# Editing an antibody Fv against a phage transcriptional repressor

Target, a phage transcriptional repressor: MALYSETEKTNIAENIKLTRLSSGETLEQFAKRFGVSKAVVCNWEHKRNAPKLPTMLKIADLAGVSVIDLLNKKIEV

Starting Fv, numbered sequentially along each chain: VH: EVQLVQSGAEVKKPGSSVKVSCKASGGTLRKYEISWVRQAPGQGLEWMGAIIPILDFTNYAQKFQGRVTITADESTSTAYMELSSLRSEDTAVYYCARSTGTSPYFAYWGQGTLVTVSS VL: NFMLTQPHSVSESPGKTVTISCTRSSGKIRGKFLQWYQQRPGSAPTTVIYEANKRPSGVPDRFSGSIDSSSNSASLTISGLKTEDEADYYCQSSDTLKLVTVFGGGTKLTVL

Predicted complex (target, then binder):
């Protein structure tokens, strides 16, 4: 997370949660998409860390937005 | 308003390298995609690669992989494209283009830099 | 990666309407990542349509865009053609998983 500002960290966390909830998925179901534990997804949604770039790209693709949007604005899903 | 200002035209010999600069005035590079696009005389637009500084990410079109290097200096708001092992078919106008923070399109284009490769 | 195919040229008279197609070769065309650029001779490209059907500020509303999912294509439509619309037009999209940008081959619009 050293690369991101506080605003960017907030955008990432909120946008991941929006993407998961718009899919109707639990933390565990969402985590399976990326081969991670539900605890890892929980940490993303609470700003404790951010996904690595390949996972960020998959989340952006799932949400139908650019990866830049995940960092720079609140997405609409 | 953001303006992208590129370095001046260059004449190069085959086998050499060229490095074109792209300075953003009135804006920054960090949170945007900066792409390099070239256009040979009478030809279409050809994407060469891009950098997204906030992601520490660069990617190149397969055709240019191994010959192109794209970098950014955020402190001077300047992006660079270096193309090595030049040949006559690399004669083209080279553009930089920057995305907007609200949409994935290239809202800003540099004026273009003519690179002529001749013996 | 995919390709974007455009007609090489189109022509039409002033005041009329022209449509330029852009067909994606593989994978579903996605409007969020579909743009149109205009390039006049000797000038850098400028955006006339972004996100399939949106116009940047300053682009006249006679420029419009659409997606046809059944043919996996996009269209740029220019109504009320003016002589200054004579230019090259490029569609552009990207592969969001690889962060690769693709331009169509370009269409030369002639206004007679």

All structures and binding effects described here are computed, not measured.

## 1. Heavy-chain Gly101 to Ser

Heavy-chain Gly101 to Ser is predicted to be tolerated, with no real gain, so the starting design remains the incumbent. The glycine, in CDR-H3, only grazes target Asn72. Serine also brushes target Ile68 and Asp69, but its hydroxyl finds no steady partner.

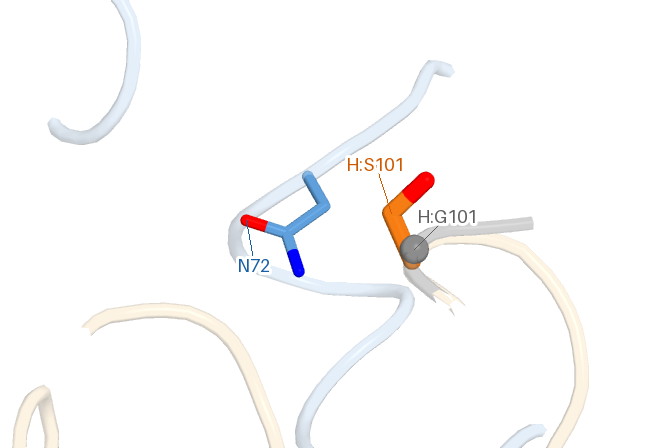
Heavy-chain Gly101 to Ser near target Asn72, with the old side chain gray, the new one orange and the target blue. These views use one predicted model apiece and draw its polar contacts as dashes; the description keeps to bonds found in a majority of the models.

## 2. Heavy-chain Arg30 to Asn, light-chain Leu99 to Phe

With heavy-chain Arg30 to Asn and light-chain Leu99 to Phe, predicted binding is weaker, and the incumbent stays. In CDR-H1, the arginine forms a salt bridge with target Glu8 and hydrogen-bonds to the backbone of target Leu3; the short, neutral asparagine does neither. In CDR-L3, the leucine rests against target Leu57 and Val67, which phenylalanine only skims. Either loss could be responsible.

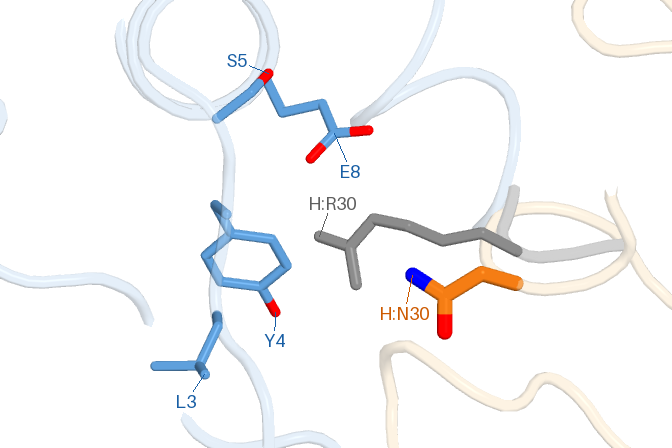
Heavy-chain Arg30 to Asn, with target Leu3, Tyr4, Ser5 and Glu8.

## 3. Edits in CDR-H1 and CDR-L1

The mutant combining heavy-chain Arg30 to Val, heavy-chain Lys31 to Leu and light-chain Lys32 to Gln is expected to be a far weaker binder and is dropped. It cannot be placed reliably on the target, so its contacts are unknown. The edits remove three positive charges, including the partner of target Glu8 and the heavy-chain lysine lying against target Asn72. Hydrophobic replacements plausibly suit those polar residues poorly.

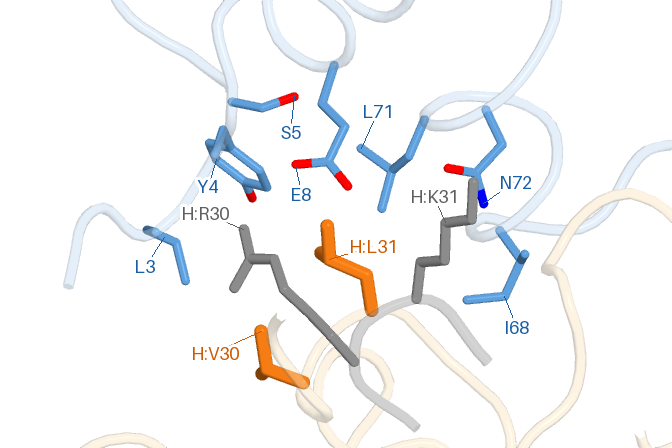
Heavy-chain Arg30 to Val and Lys31 to Leu, with target residues including Leu3, Glu8 and Asn72.

## 4. Heavy-chain Ser99 to Asn

Heavy-chain Ser99 to Asn leaves predicted binding about level and is not kept. The CDR-H3 serine has no lasting target contact, while asparagine just reaches target Ile68. Nearby, heavy-chain Gly101 gains a backbone hydrogen bond to target Asn72, without evident benefit.

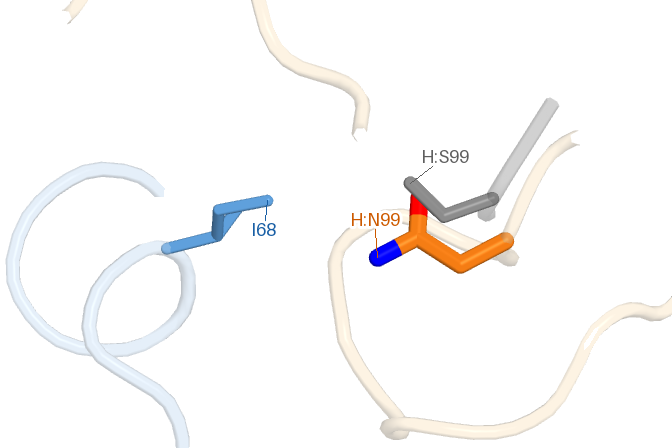
Heavy-chain Ser99 to Asn, with target Ile68.

## 5. Light-chain Lys32 to Ser

Light-chain Lys32 to Ser is predicted to be damaging, so lysine stays. This CDR-L1 residue gives up only a glancing contact with target Gly64, but its neighbors lose more: light-chain Arg30 releases target Asp61, and light-chain Phe33 leaves target Gly64. The lysine may help position the loop, or its charge may suit the acidic target residues nearby.

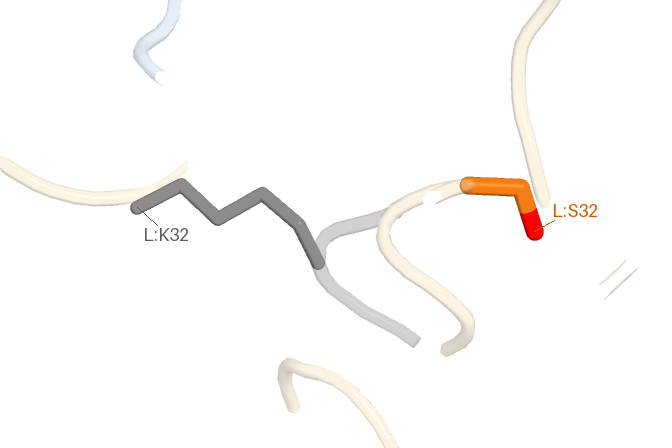
Light-chain Lys32 to Ser, with the old binder laid onto the new pose and no target residue close enough to draw.

## 6. Light-chain Leu97 to Arg

Light-chain Leu97 to Arg weakens predicted binding and is discarded. In CDR-L3, leucine lies against target Lys58 and Asp61, both helical residues. Arginine keeps only the aspartate contact and forms no salt bridge, while light-chain Arg30 loses its hydrogen bond to that residue's backbone. Another positive charge may be unwelcome beside the target lysine.

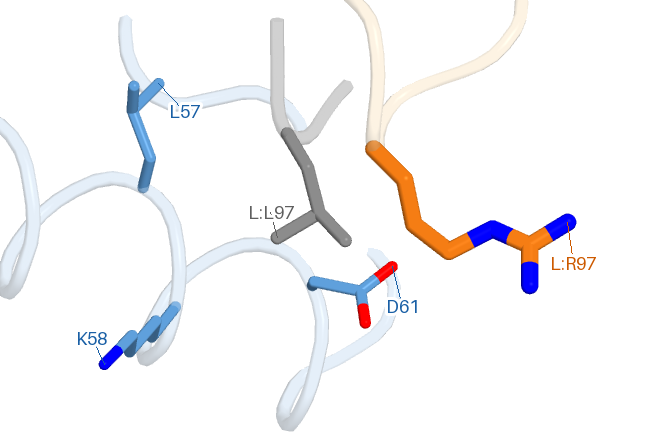
Light-chain Leu97 to Arg, with target Leu57, Lys58 and Asp61.

## 7. Edits in CDR-H3 and CDR-L1

Together, heavy-chain Ser99 to Leu, heavy-chain Gly101 to Ser and light-chain Leu34 to Val are predicted to be severely damaging, and none is kept. No new residue steadily touches the target, yet light-chain Arg30 lets go of target Asp61 and light-chain Phe33 leaves target Ser66. Since the glycine edit is tolerated alone, the others may disturb how the loops sit, though the contacts cannot establish this.

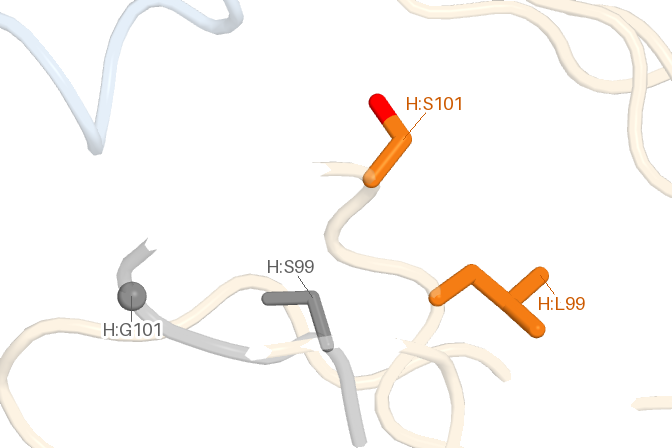
Heavy-chain Ser99 to Leu and Gly101 to Ser, with the old binder laid onto the new pose and no target residue within drawing range.

## 8. Light-chain Thr96 to Trp

Light-chain Thr96 to Trp is inferior by the score, and the incumbent stands. The CDR-L3 threonine hydrogen-bonds to target Asp61, whereas tryptophan merely brushes target Leu57. Light-chain Phe33 also slips off target Gly64. The large ring probably fits poorly in a place suited to a small side chain.

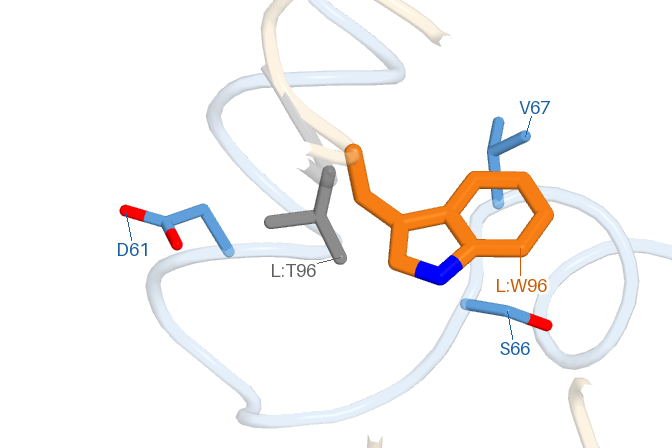
Light-chain Thr96 to Trp, with target Asp61, Ser66 and Val67.

## 9. Edits in CDR-H2, CDR-L1 and CDR-L3

Heavy-chain Ile54 to Met, light-chain Lys32 to Gln and light-chain Leu97 to Ile make predicted binding much weaker, and the mutant is set aside. In the incumbent, the isoleucine nestles against target Tyr4, Glu8 and Leu71, and the leucine against target Lys58 and Asp61. The mutant yields no trustworthy bound structure, so altered packing cannot be separated from the lost lysine charge.

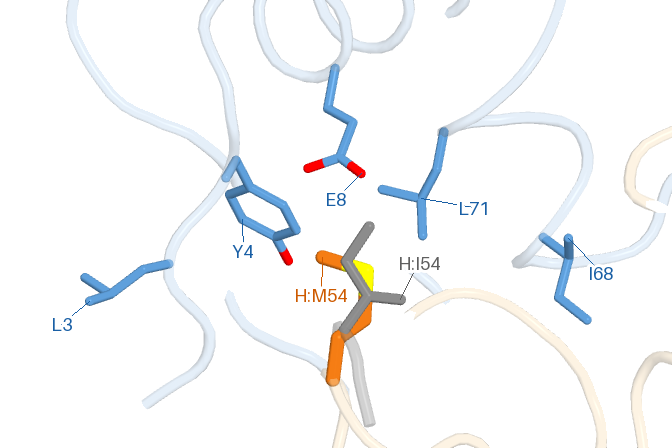
Heavy-chain Ile54 to Met, with target residues including Tyr4, Glu8 and Leu71.

## 10. Heavy-chain Ala107 to Asp

Heavy-chain Ala107 to Asp is predicted to be neutral, leaving the incumbent in place. Neither residue engages the target from this CDR-H3 position, which may be why the added charge matters little. Light-chain Phe33 loses its contact with target Ser66 at no apparent cost.

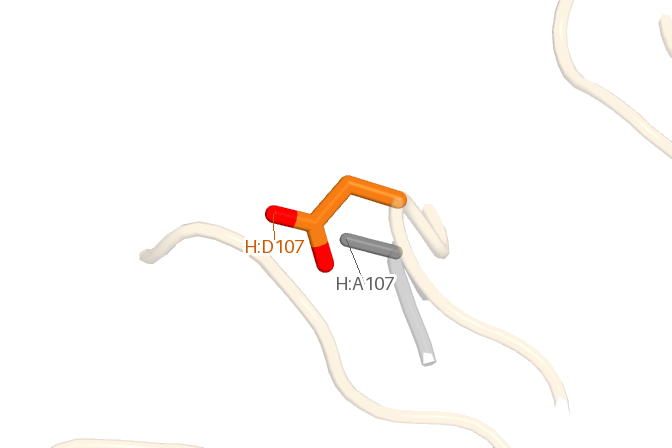
Heavy-chain Ala107 to Asp, with no target residue near enough to show.

## 11. Heavy-chain Lys31 to Asn and Ser103 to Gly

With heavy-chain Lys31 to Asn and Ser103 to Gly, predicted binding is stronger, and this mutant becomes the incumbent. Asparagine keeps the lysine's packing and backbone hydrogen bond with target Asn72, and adds a hydrogen bond to it through its amide. In CDR-H3, where serine had no steady contact, the glycine backbone bonds to target Asp69, perhaps because glycine lets the loop approach more closely. Either edit, or both, could supply the gain.

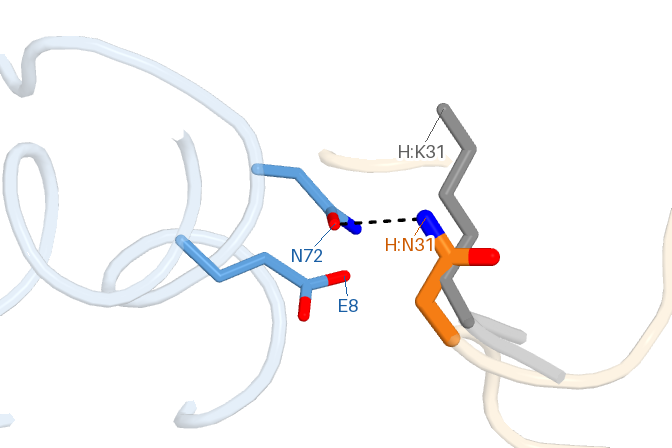
Heavy-chain Lys31 to Asn, with target Glu8 and Asn72.

## 12. Edits in CDR-H3, CDR-L1 and CDR-L3

Heavy-chain Thr100 to Ser, light-chain Lys28 to Ser and light-chain Val100 to Ile are predicted to be tolerated but are not carried forward. Of the old residues, only the threonine even grazes the target, at Ile68, and none of the replacements holds a contact. The bond from heavy-chain Gly103 to target Asp69 disappears, suggesting that it is not essential.

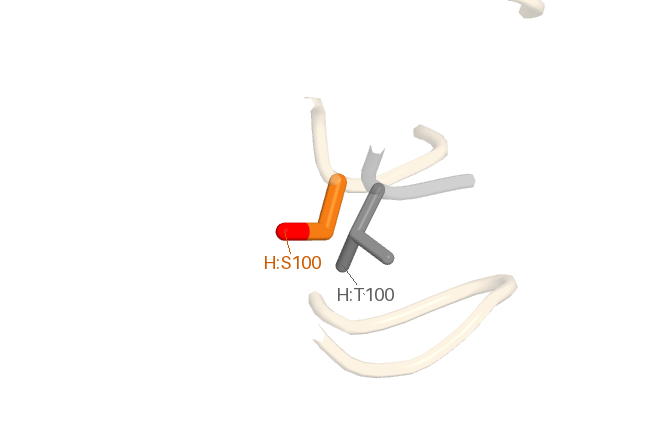
Heavy-chain Thr100 to Ser, with no target residue close enough to draw.

## 13. Light-chain Thr96 to Arg

The light-chain Thr96 to Arg mutant is expected to be a weaker binder, so threonine stays. Its hydrogen bond to target Asp61 becomes a salt bridge, which looks attractive and does not explain the decline. Elsewhere, heavy-chain Ile54 parts from target Leu71. As with tryptophan, bulk at this position may be the problem.

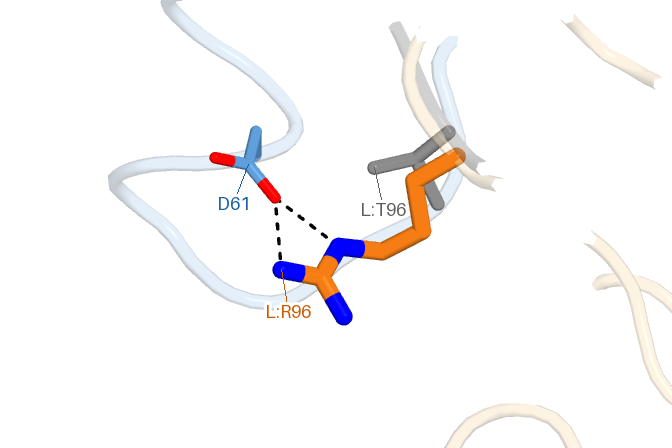
Light-chain Thr96 to Arg, with target Asp61.

## 14. Light-chain Arg30 to Tyr and Phe33 to Lys

After light-chain Arg30 to Tyr and Phe33 to Lys, predicted binding is essentially unchanged, and the incumbent holds. The arginine's bonds to target Asp61 vanish, as does the ring's packing against target Gly64 and Val65, and neither replacement engages the target. New packing of heavy-chain Phe57 with target Leu57, and of light-chain Thr96 with target Ser66, may compensate. Alternatively, these CDR-L1 contacts may simply contribute little.

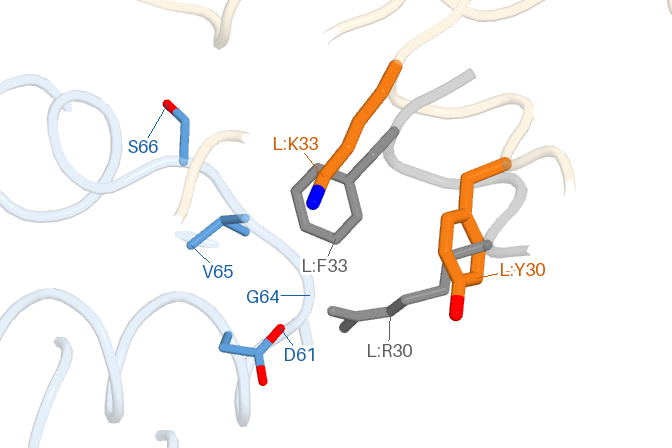
Light-chain Arg30 to Tyr and Phe33 to Lys, with target Asp61, Gly64, Val65 and Ser66.

## 15. Heavy-chain Asn31 to Leu and Thr102 to Gln

Pairing heavy-chain Asn31 to Leu with heavy-chain Thr102 to Gln is predicted to be damaging, and both are dropped. Leucine leans on target Glu8 and Asn72 but loses the asparagine's hydrogen bonds. Glutamine gives up the threonine's backbone bond to target Asp69 and only skims target Asp69 and Lys73. This polar patch seems to prefer hydrogen bonding to packing alone.

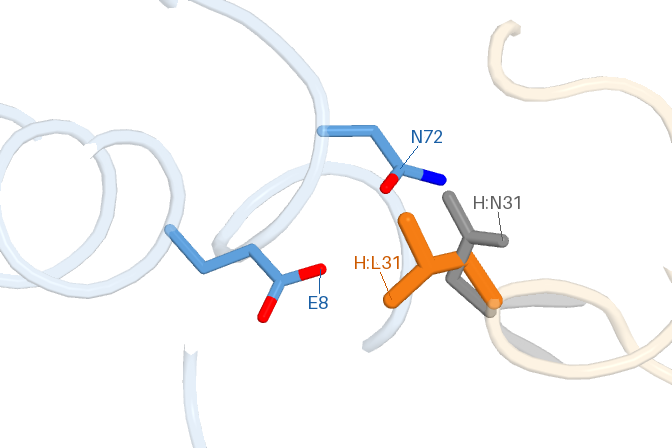
Heavy-chain Asn31 to Leu, with target Glu8 and Asn72.

## 16. Edits in CDR-H1, CDR-H2 and CDR-L3

Heavy-chain Arg30 to Ser, heavy-chain Ile52 to Pro and light-chain Leu99 to Ile give a mutant that is far inferior by the score and is not kept. The old residues engage target Leu3 and Glu8, Ile68, and Leu57, respectively; the new complex is too uncertain to read. Losing the arginine is again a suspect, but proline could also distort CDR-H2.

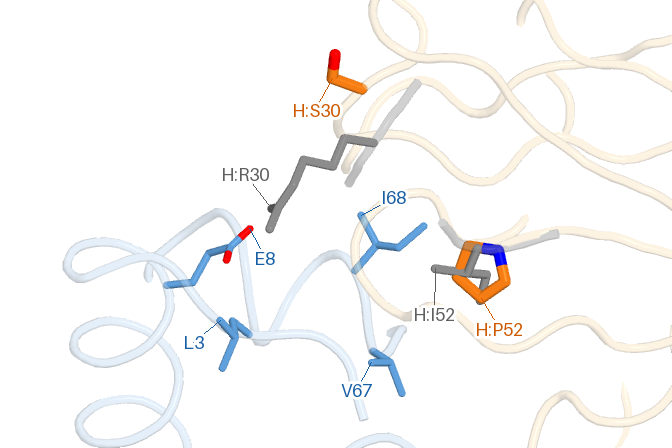
Heavy-chain Arg30 to Ser and Ile52 to Pro, with target Leu3, Glu8, Val67 and Ile68.

## 17. Edits in CDR-H1, CDR-H2 and CDR-H3

The heavy-chain edits Ile34 to Val, Ile54 to Val and Gly101 to Lys are jointly predicted to be advantageous, giving a new incumbent. Position 34 has no steady target contact before or after, and the valine at 54 preserves packing with target Tyr4 and Leu71. Where glycine only grazed target Asp69 and Lys73, lysine settles against target Asn72. Light-chain Phe33 also regains target Ser66. The added packing may explain the gain, though no edit is isolated.

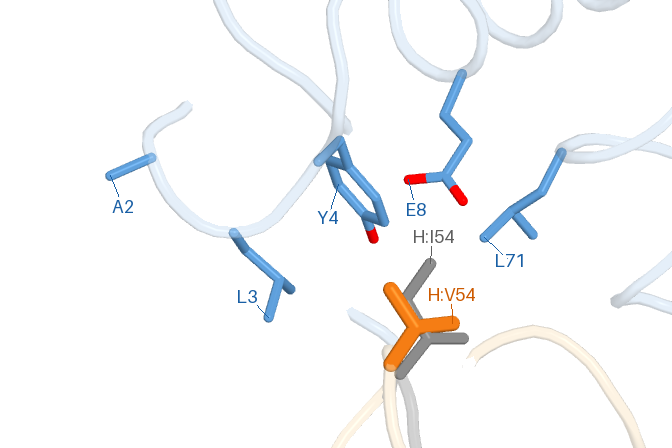
Heavy-chain Ile54 to Val, with target residues including Tyr4, Glu8 and Leu71.

## 18. Heavy-chain Phe57 to Ala

The heavy-chain Phe57 to Ala mutant is expected to be a stronger binder and takes over as incumbent. In CDR-H2, alanine still meets target Leu53, as the ring did. Light-chain Leu97 gains target Leu57, while light-chain Thr96 trades its hydrogen bond with target Asp61 for packing against target Ser66. Removing bulk may let the Fv seat more comfortably against the helix.

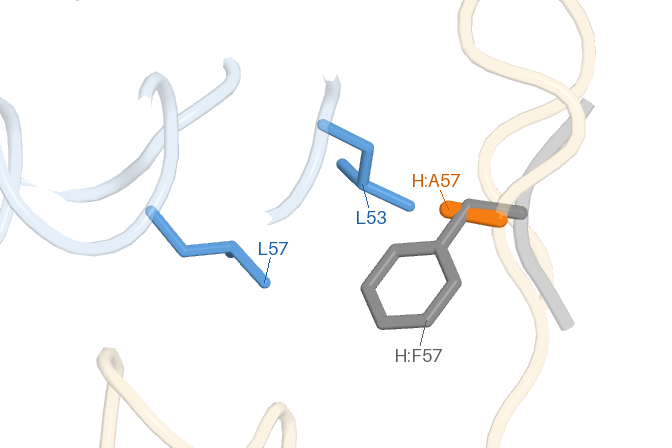
Heavy-chain Phe57 to Ala, with target Leu53 and Leu57.

## The resulting design

The best design overall is mutant 18: VH: EVQLVQSGAEVKKPGSSVKVSCKASGGTLRNYEVSWVRQAPGQGLEWMGAIIPVLDATNYAQKFQGRVTITADESTSTAYMELSSLRSEDTAVYYCARSTKTGPYFAYWGQGTLVTVSS VL: NFMLTQPHSVSESPGKTVTISCTRSSGKIRGKFLQWYQQRPGSAPTTVIYEANKRPSGVPDRFSGSIDSSSNSASLTISGLKTEDEADYYCQSSDTLKLVTVFGGGTKLTVL

It carries the heavy-chain edits Lys31 to Asn, Ile34 to Val, Ile54 to Val, Phe57 to Ala, Gly101 to Lys and Ser103 to Gly, with the light chain unchanged. Its predicted binding is far stronger than that of the starting design, and its interface is modelled with confidence.

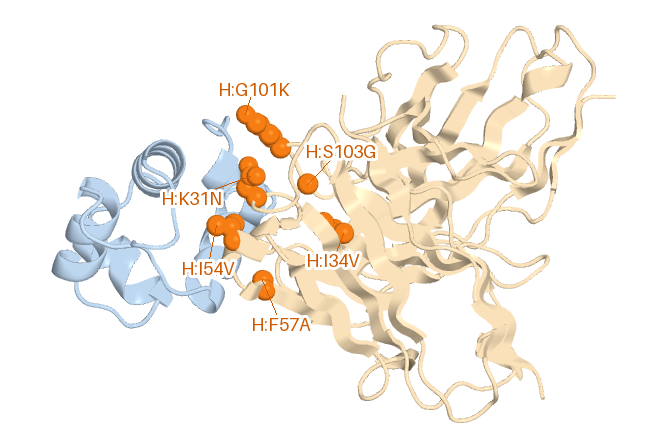
The whole final complex, with the target pale blue, the binder pale orange and side chains that differ from the start as orange spheres.

## What this target wants

The predictions favor aliphatic side chains in CDR-H2. Heavy-chain Ile52, Val54, Leu55 and Ala57 cover a hydrophobic surface formed by target Tyr4, Leu53, Val67, Ile68 and Leu71, with alanine preferred to phenylalanine at heavy-chain position 57.

Around that surface, they favor polar partners: heavy-chain Arg30 for target Glu8 and the Leu3 backbone, and heavy-chain Asn31 for target Asn72. Heavy-chain Lys101, Thr102 and Gly103 hydrogen-bond to target Ser66, Asp69, Asn72 and Lys73, largely through the loop's backbone. These preferences rest on combined edits.

On the light chain, they favor a small residue such as Thr96, and leucines at 97 and 99 against the helix bearing target Leu57. They also favor light-chain Lys32, which in the final model forms a salt bridge with target Asp69 despite the like charge of target Lys73 nearby. Light-chain Arg30 and Phe33 contact the target but appear replaceable, at least as a pair.

The predictions argue against bulk at light-chain position 96, arginine at light-chain position 97 and removal of light-chain Lys32. Less certainly, they disfavor replacing heavy-chain Arg30, placing leucine at heavy-chain position 31 or introducing proline at heavy-chain position 52.